# Mutating a nanobody against a halobacterial output domain

The target is a halobacterial output domain-containing protein from Haloquadratum walsbyi, and the sequence used here may be just one domain of it.

Target sequence: MPSDIDSTDTHPSDSQDMVSSGDTFGVGIHITESDLQFIVHVPSDINSGWTDPTTFQKQIETIVWNHLEKSTILKRLANQYEVGTTVSLGRITLSSDGTVHNISLINVEEL

Starting nanobody: EVQLVESGGGLVQPGGSLRLSCAASGFTFRNYFMSWVRQAPGKGLEWVATIDQVLGDADYVDSVQGRFTISRDNAKKSLYLQMNSLRAEDTAVYYCARNKGGFLGGGGYFDKRGQGTLVTVSS

The site centres on a target strand running from G84 to R91, together with the preceding residues Q80 to V83. The target also presents strand residues I39 and H41, and a C-terminal patch that includes L105, I106, E110 and L111.

Every structure and outcome here comes from a computer prediction, with nothing measured at the bench. All mutations are in the binder, and each trial is compared with the template, meaning the best design so far.

## 1. Q53K, V54Y and G101Q

Making Q53K, V54Y and G101Q in the starting nanobody greatly reduces predicted binding. In the template's CDR2, Q53 hydrogen-bonds to the backbone of target T86 and S88, and V54 rests against target E110. The backbone of G101, in CDR3, bonds to target T86. The variant cannot be placed reliably, and the three effects cannot be separated.

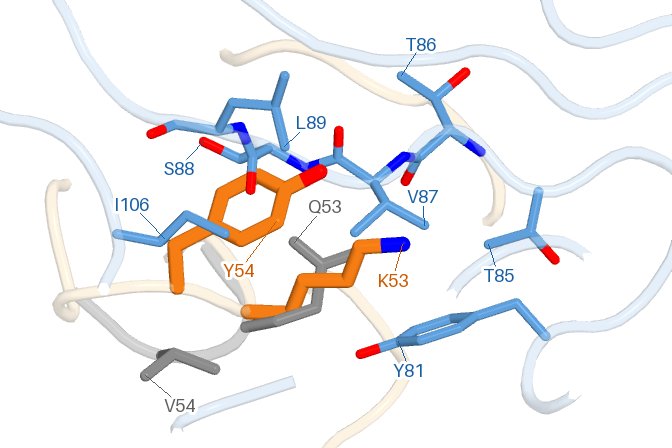
Q53K and V54Y are overlaid on the template's pose, with old side chains gray, new ones orange, and target residues including T86, V87 and S88 blue. The close-ups each come from a single predicted structure, whose polar contacts are dashed; the text follows the consensus of the predictions, so the two can differ.

## 2. V54F

V54F alone is expected to hurt badly. Valine's contact with target E110 gives way to a model with no dependable binding position. The larger ring may be hard to accommodate in this particular template, though the contacts do not show why.

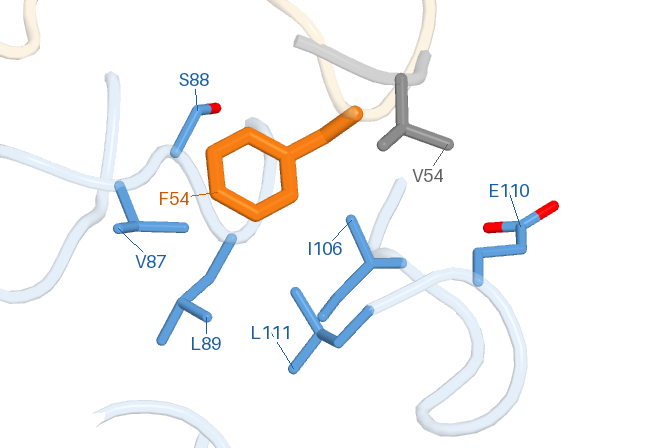
V54F is overlaid on the template's pose beside target V87, I106, E110 and L111.

## 3. Q53G, G102L and F103V

With Q53G, G102L and F103V, predicted binding falls sharply. Glycine removes the Q53 amide that bonds to the target strand. In the template's CDR3, G102 only grazes target T86, while F103 lies against target G26, H41 and T86. The variant's placement is uncertain, and any of the three could be responsible.

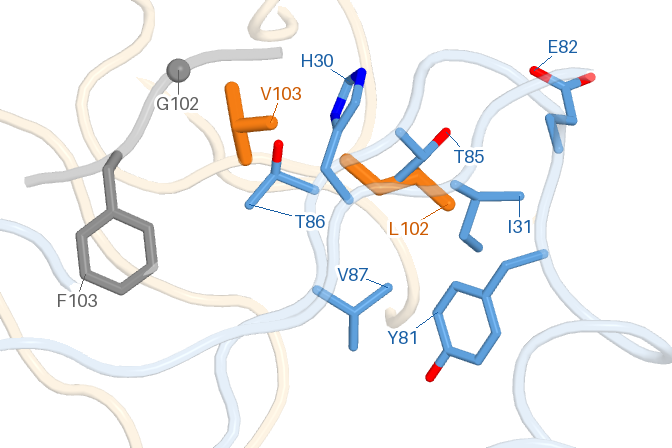
F103V and G102L are superimposed on the template's pose, with target H30, T85, T86 and V87.

## 4. K100A

K100A, in CDR3, strongly reduces predicted binding. The lysine hydrogen-bonds to the backbone of target V83, touches target G84 and pairs its own backbone with that of target T86. The alanine variant finds no convincing pose. Since alanine could still make the backbone pairing, the long side chain is probably what is missed.

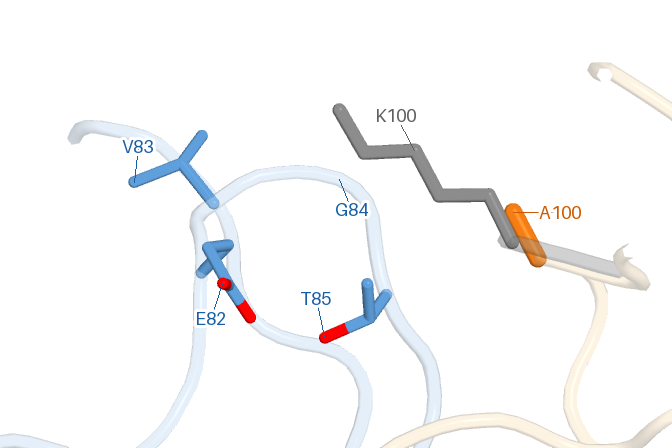
K100A is shown with target E82, V83, G84 and T85.

## 5. G101N

G101N is expected to hurt, though less severely than K100A. The glycine backbone hydrogen-bonds to target T86, and with asparagine the complex becomes uncertain. Glycine may allow a close approach or a loop shape that a side chain disfavors.

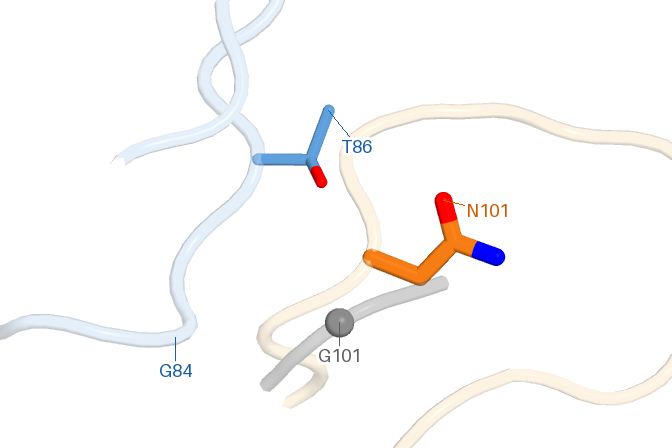
G101N appears beside target G84 and T86.

## 6. N31S, F33A and F103S

Predicted binding is much reduced by N31S, F33A and F103S together. In CDR1, N31 contacts target Q80 and Y81, and F33 covers target T86 and S88. Replacing F103 as well strips two aromatic rings from around target T86. Lost packing is a plausible cause, but there is no trustworthy pose to confirm it.

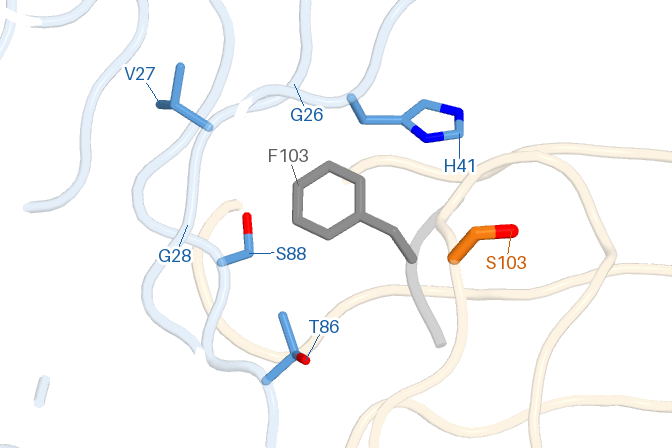
F103S is laid onto the template's pose near target G26, H41, T86 and S88.

## 7. N31H

N31H greatly improves predicted binding. Asparagine hydrogen-bonds to the backbone of target Q80 and leans on target Y81, whereas histidine keeps only the Y81 contact. Elsewhere, binder V54 gains contact with target I106, and binder R30 loses its bond to the backbone of target E110.

The gain comes despite lost hydrogen bonds, so the flat imidazole may simply be a better packing partner for tyrosine than an amide is. This variant becomes the template.

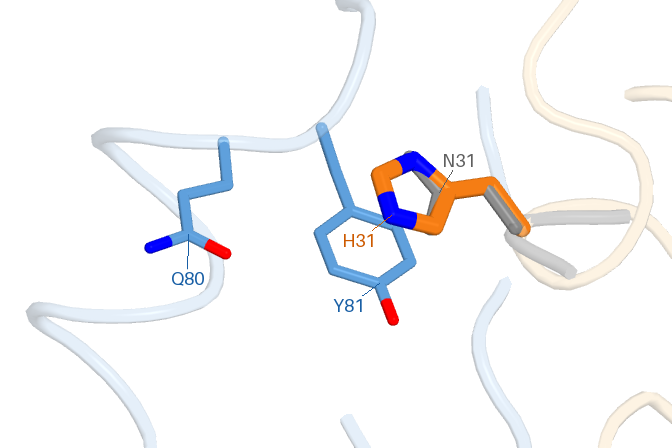
N31H is shown with target Q80 and Y81.

## 8. D52E, V54F and G107S

Adding D52E, V54F and G107S is expected to help. In CDR2, E52 stays against target S88 but gives up aspartate's hydrogen bond to it. F54 keeps valine's contacts with target I106 and E110 and also reaches V87 and L111, a largely nonpolar surface suited to a phenyl ring. Position 107, in CDR3, has no consistent target contact before or after. Binder R30 now bonds to the backbone of target E110 and L111, and binder K100 adds contact with target T85.

V54F alone is strongly unfavorable in trial 2, so its effect appears to depend on H31, E52 or S107 in the binder. No single mutation can take the credit, and all three pass into the template.

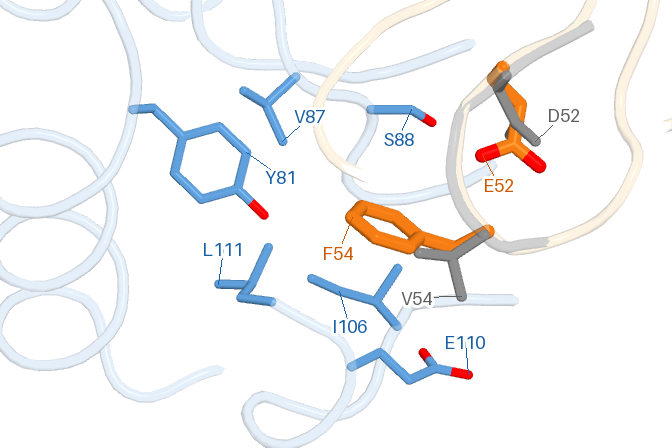
V54F and D52E are shown among target V87, S88, I106, E110 and L111.

## 9. F33R

F33R causes a large drop in predicted binding. The template's phenylalanine lies across target T86, V87 and S88, while the arginine variant has no well-defined placement. A flexible, charged side chain is probably a poor cover for this uncharged stretch of strand.

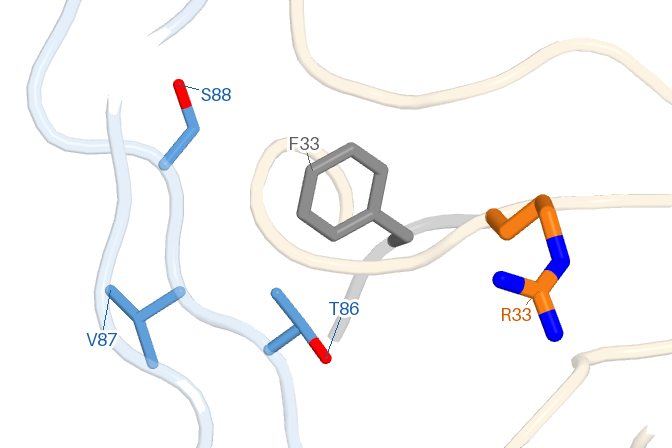
F33R is shown at target T86, V87 and S88.

## 10. F33N

F33N is also expected to hurt greatly. Asparagine keeps no stable contact where the ring covers target T86 to S88. Binder Q53 loses its packing with target V87, and binder K100 loses target T85 and a backbone hydrogen bond to T86. Binder F103 picks up target G26, V27 and I39, which evidently does not compensate. The ring at 33 seems to help seat the neighboring loops.

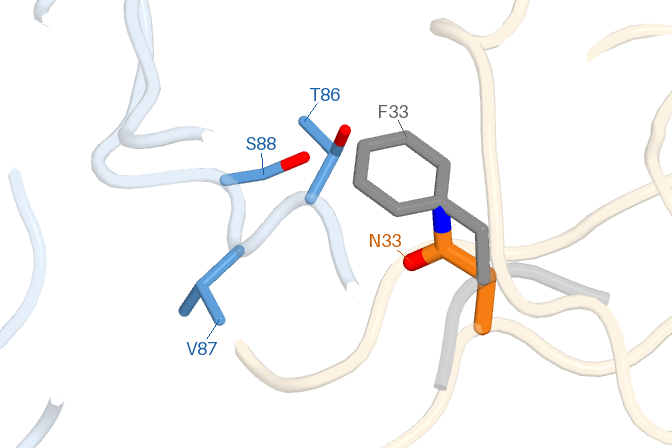
F33N is shown at target T86, V87 and S88.

## 11. F103V

With F103V alone, predicted binding is far weaker. Valine still touches target H41, as phenylalanine does, but binder K100 loses a backbone hydrogen bond to target T86. These modest changes hardly explain so large an effect; perhaps the broader ring holds CDR3 in position.

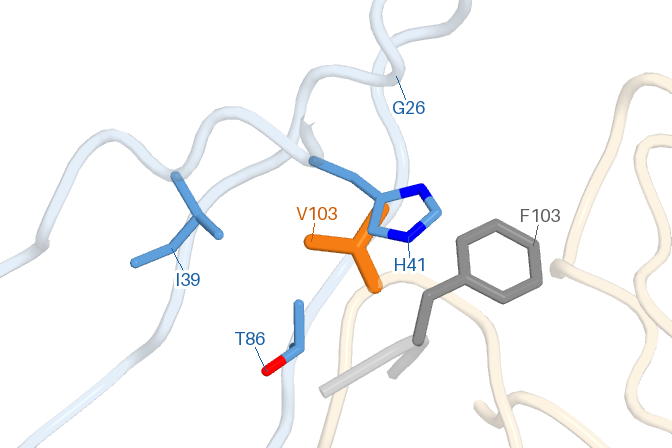
F103V appears with target G26, I39, H41 and T86.

## 12. F54N

F54N sharply reduces predicted binding. Phenylalanine reaches target V87, I106, E110 and L111, whereas asparagine merely brushes E110. A short polar amide is apparently no substitute for the ring's nonpolar surface in this template.

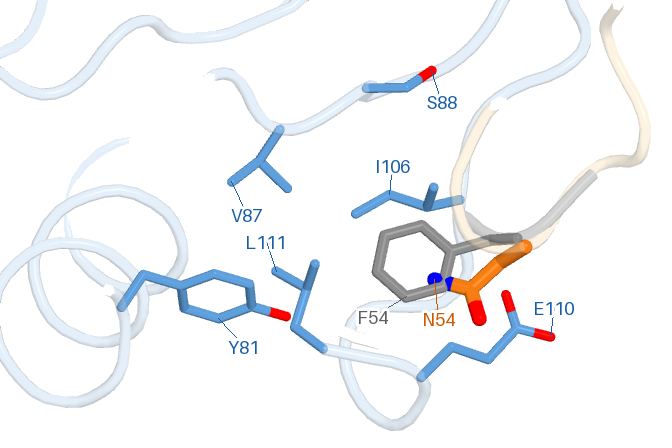
F54N is shown among target V87, I106, E110 and L111.

## 13. R30K, F54R and D59S

Combining R30K, F54R and D59S is expected to hurt severely. Lysine shortens the CDR1 side chain that bonds to the backbone of target E110 and L111, and arginine brings charge to the nonpolar patch beneath F54. D59, in CDR2, only skims target H41. Losing the ring would fit trial 12, but the variant's pose is unresolved and the blame may be shared.

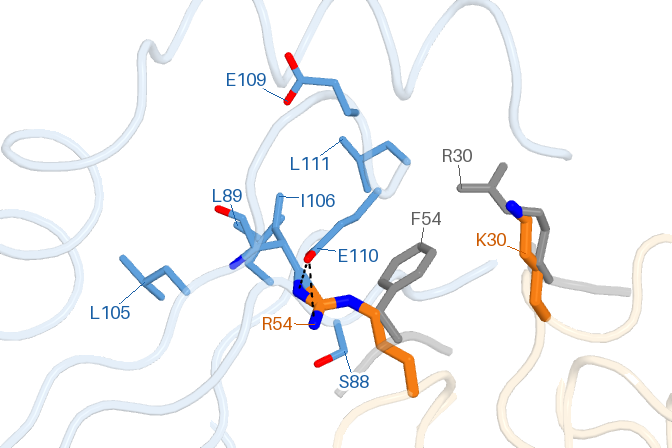
F54R and R30K are shown with target L105, I106, E110 and L111.

## 14. L55D, R98Y and L104I

Predicted binding drops steeply with L55D, R98Y and L104I. In CDR2, L55 sits against target L105 and I106, while in CDR3, R98 and L104 make only glancing contact with target E82 and I39, respectively. No reliable complex emerges. A carboxylate facing hydrophobic residues is a likely liability, though it is not tested alone.

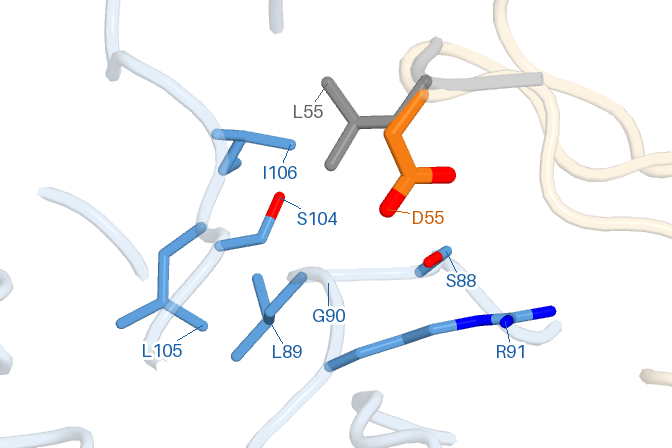
L55D is overlaid on the template's pose near target R91, L105 and I106.

## 15. R30D, E52N and Q53R

R30D, E52N and Q53R together leave predicted binding much reduced. Aspartate cannot donate the hydrogen bonds that R30 makes to the backbone of target E110 and L111. Asparagine shortens the side chain against target S88, and arginine replaces the compact amide bonded to the target strand. Without a credible pose, each remains a possible cause.

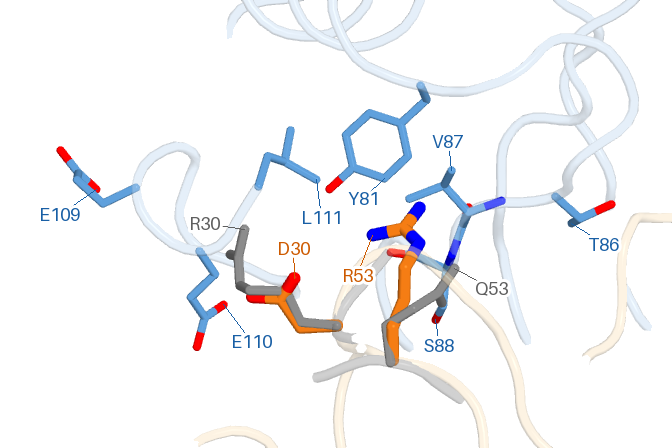
Q53R and R30D are laid onto the template's pose with target T86, S88, E110 and L111.

## 16. F103N

A large loss of predicted binding follows F103N. The contact with target H41 disappears, asparagine finds no lasting partner, and the nanobody shifts. Binder H31 now pairs backbones with target T86 and touches V87, and binder Y32 bonds to target T85. Meanwhile, binder F33 leaves target V87 and S88, and binder R30 releases target L111. As with valine, the result suggests that the ring at 103 helps position the binder.

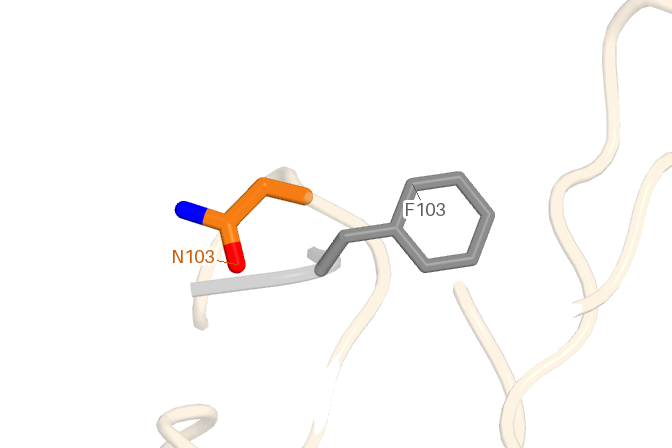
F103N is shown with the old binder laid onto the new pose and no target residue near enough to draw.

## 17. F54W, L55T and R98N

F54W, L55T and R98N are expected to hurt considerably. Binder F54 and L55 jointly cover the patch around target I106, while R98 scarcely reaches target E82. Tryptophan may be too bulky, or threonine too small and polar, but the variant's position is too uncertain to tell.

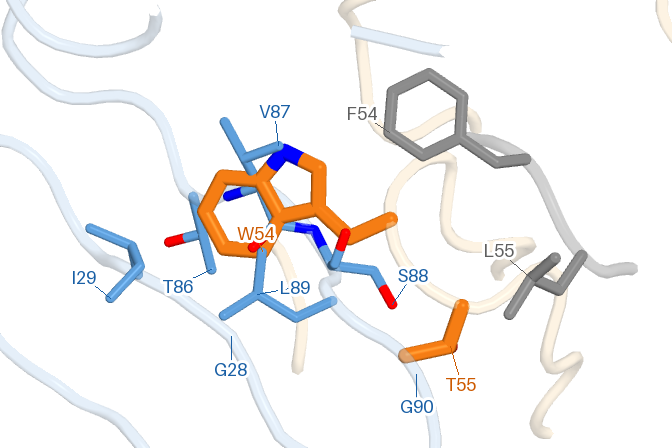
F54W and L55T are superimposed on the template's pose near target V87, S88 and L89.

## 18. Y32P, F33M and F103L

Y32P, F33M and F103L strongly reduce predicted binding. Proline removes the Y32 hydrogen bond to target E82 and constrains the CDR1 backbone. Methionine and leucine replace the rings on the target strand and target H41. The model does not settle on a pose, and with proline present we cannot judge those two hydrophobic substitutes separately.

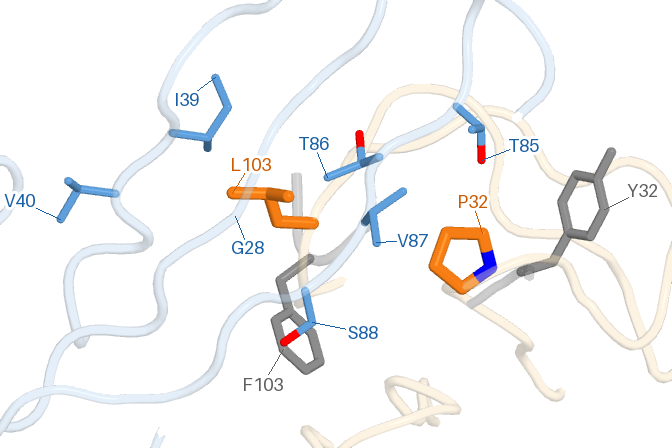
Y32P and F103L are overlaid on the template's pose with target I39, T85, T86 and V87.

## 19. Q53F, F103S and L104I

With Q53F, F103S and L104I, predicted binding is greatly reduced. Phenylalanine cannot reproduce the Q53 hydrogen bonds to the backbone of target T86 and S88, and serine removes the ring against target H41. Binder L104 has only marginal contact with target I39. No clear pose results, and although the loss agrees with other replacements of F103, the cause is not isolated.

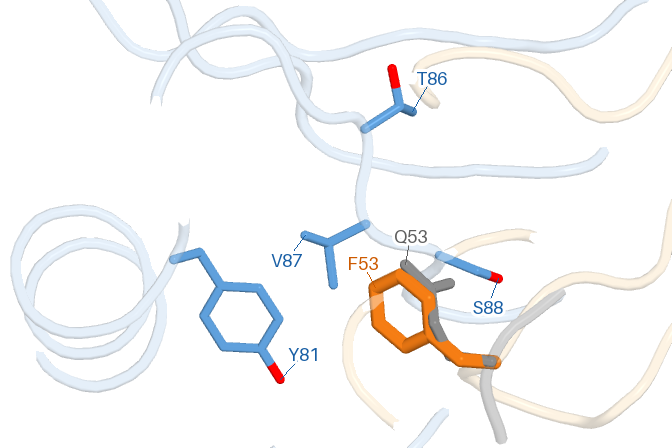
Q53F is laid onto the template's pose beside target Y81, T86, V87 and S88.

## What the predictions favor

The best design is the variant from trial 8, carrying N31H, D52E, V54F and G107S. Its predicted binding is far better than that of the start, and its interface is modelled with confidence.

Final nanobody: EVQLVESGGGLVQPGGSLRLSCAASGFTFRHYFMSWVRQAPGKGLEWVATIEQFLGDADYVDSVQGRFTISRDNAKKSLYLQMNSLRAEDTAVYYCARNKGGFLGGSGYFDKRGQGTLVTVSS

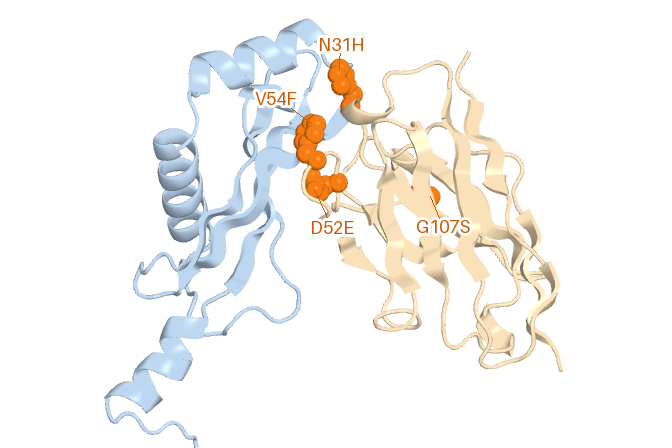
The final complex shows the target in pale blue and the binder in pale orange, with the N31H, D52E, V54F and G107S side chains as orange spheres.

The predictions favor a binder with aromatic rings on and around the target's central strand: H31 against target Y81, F33 across T86 to S88, F54 on V87, I106, E110 and L111, and F103 against H41. Single mutations support each choice, although F54 is unfavorable in the starting background. The separate contributions of binder E52 and S107 remain unknown.

Polar contacts largely address the target's backbone. Binder K100 appears to need its long side chain, which bonds to target V83 and forms a salt bridge with E82, and glycine is preferred over asparagine at 101. Binder R30 supplies hydrogen-bond donors for target E110 and L111, and binder Q53 an amide for target T86 and S88. Binder Y32 bonds to target E82, and L55 gives nonpolar cover to target L105 and I106. These last four are mutated only in combinations, and the salt bridge from binder D57 to target R91 is untested.

For predicted binding, the changes to avoid are shortening K100 and trading the phenylalanines for small, polar or charged side chains. This target appears to want broad, close packing around a hydrogen-bonded strand.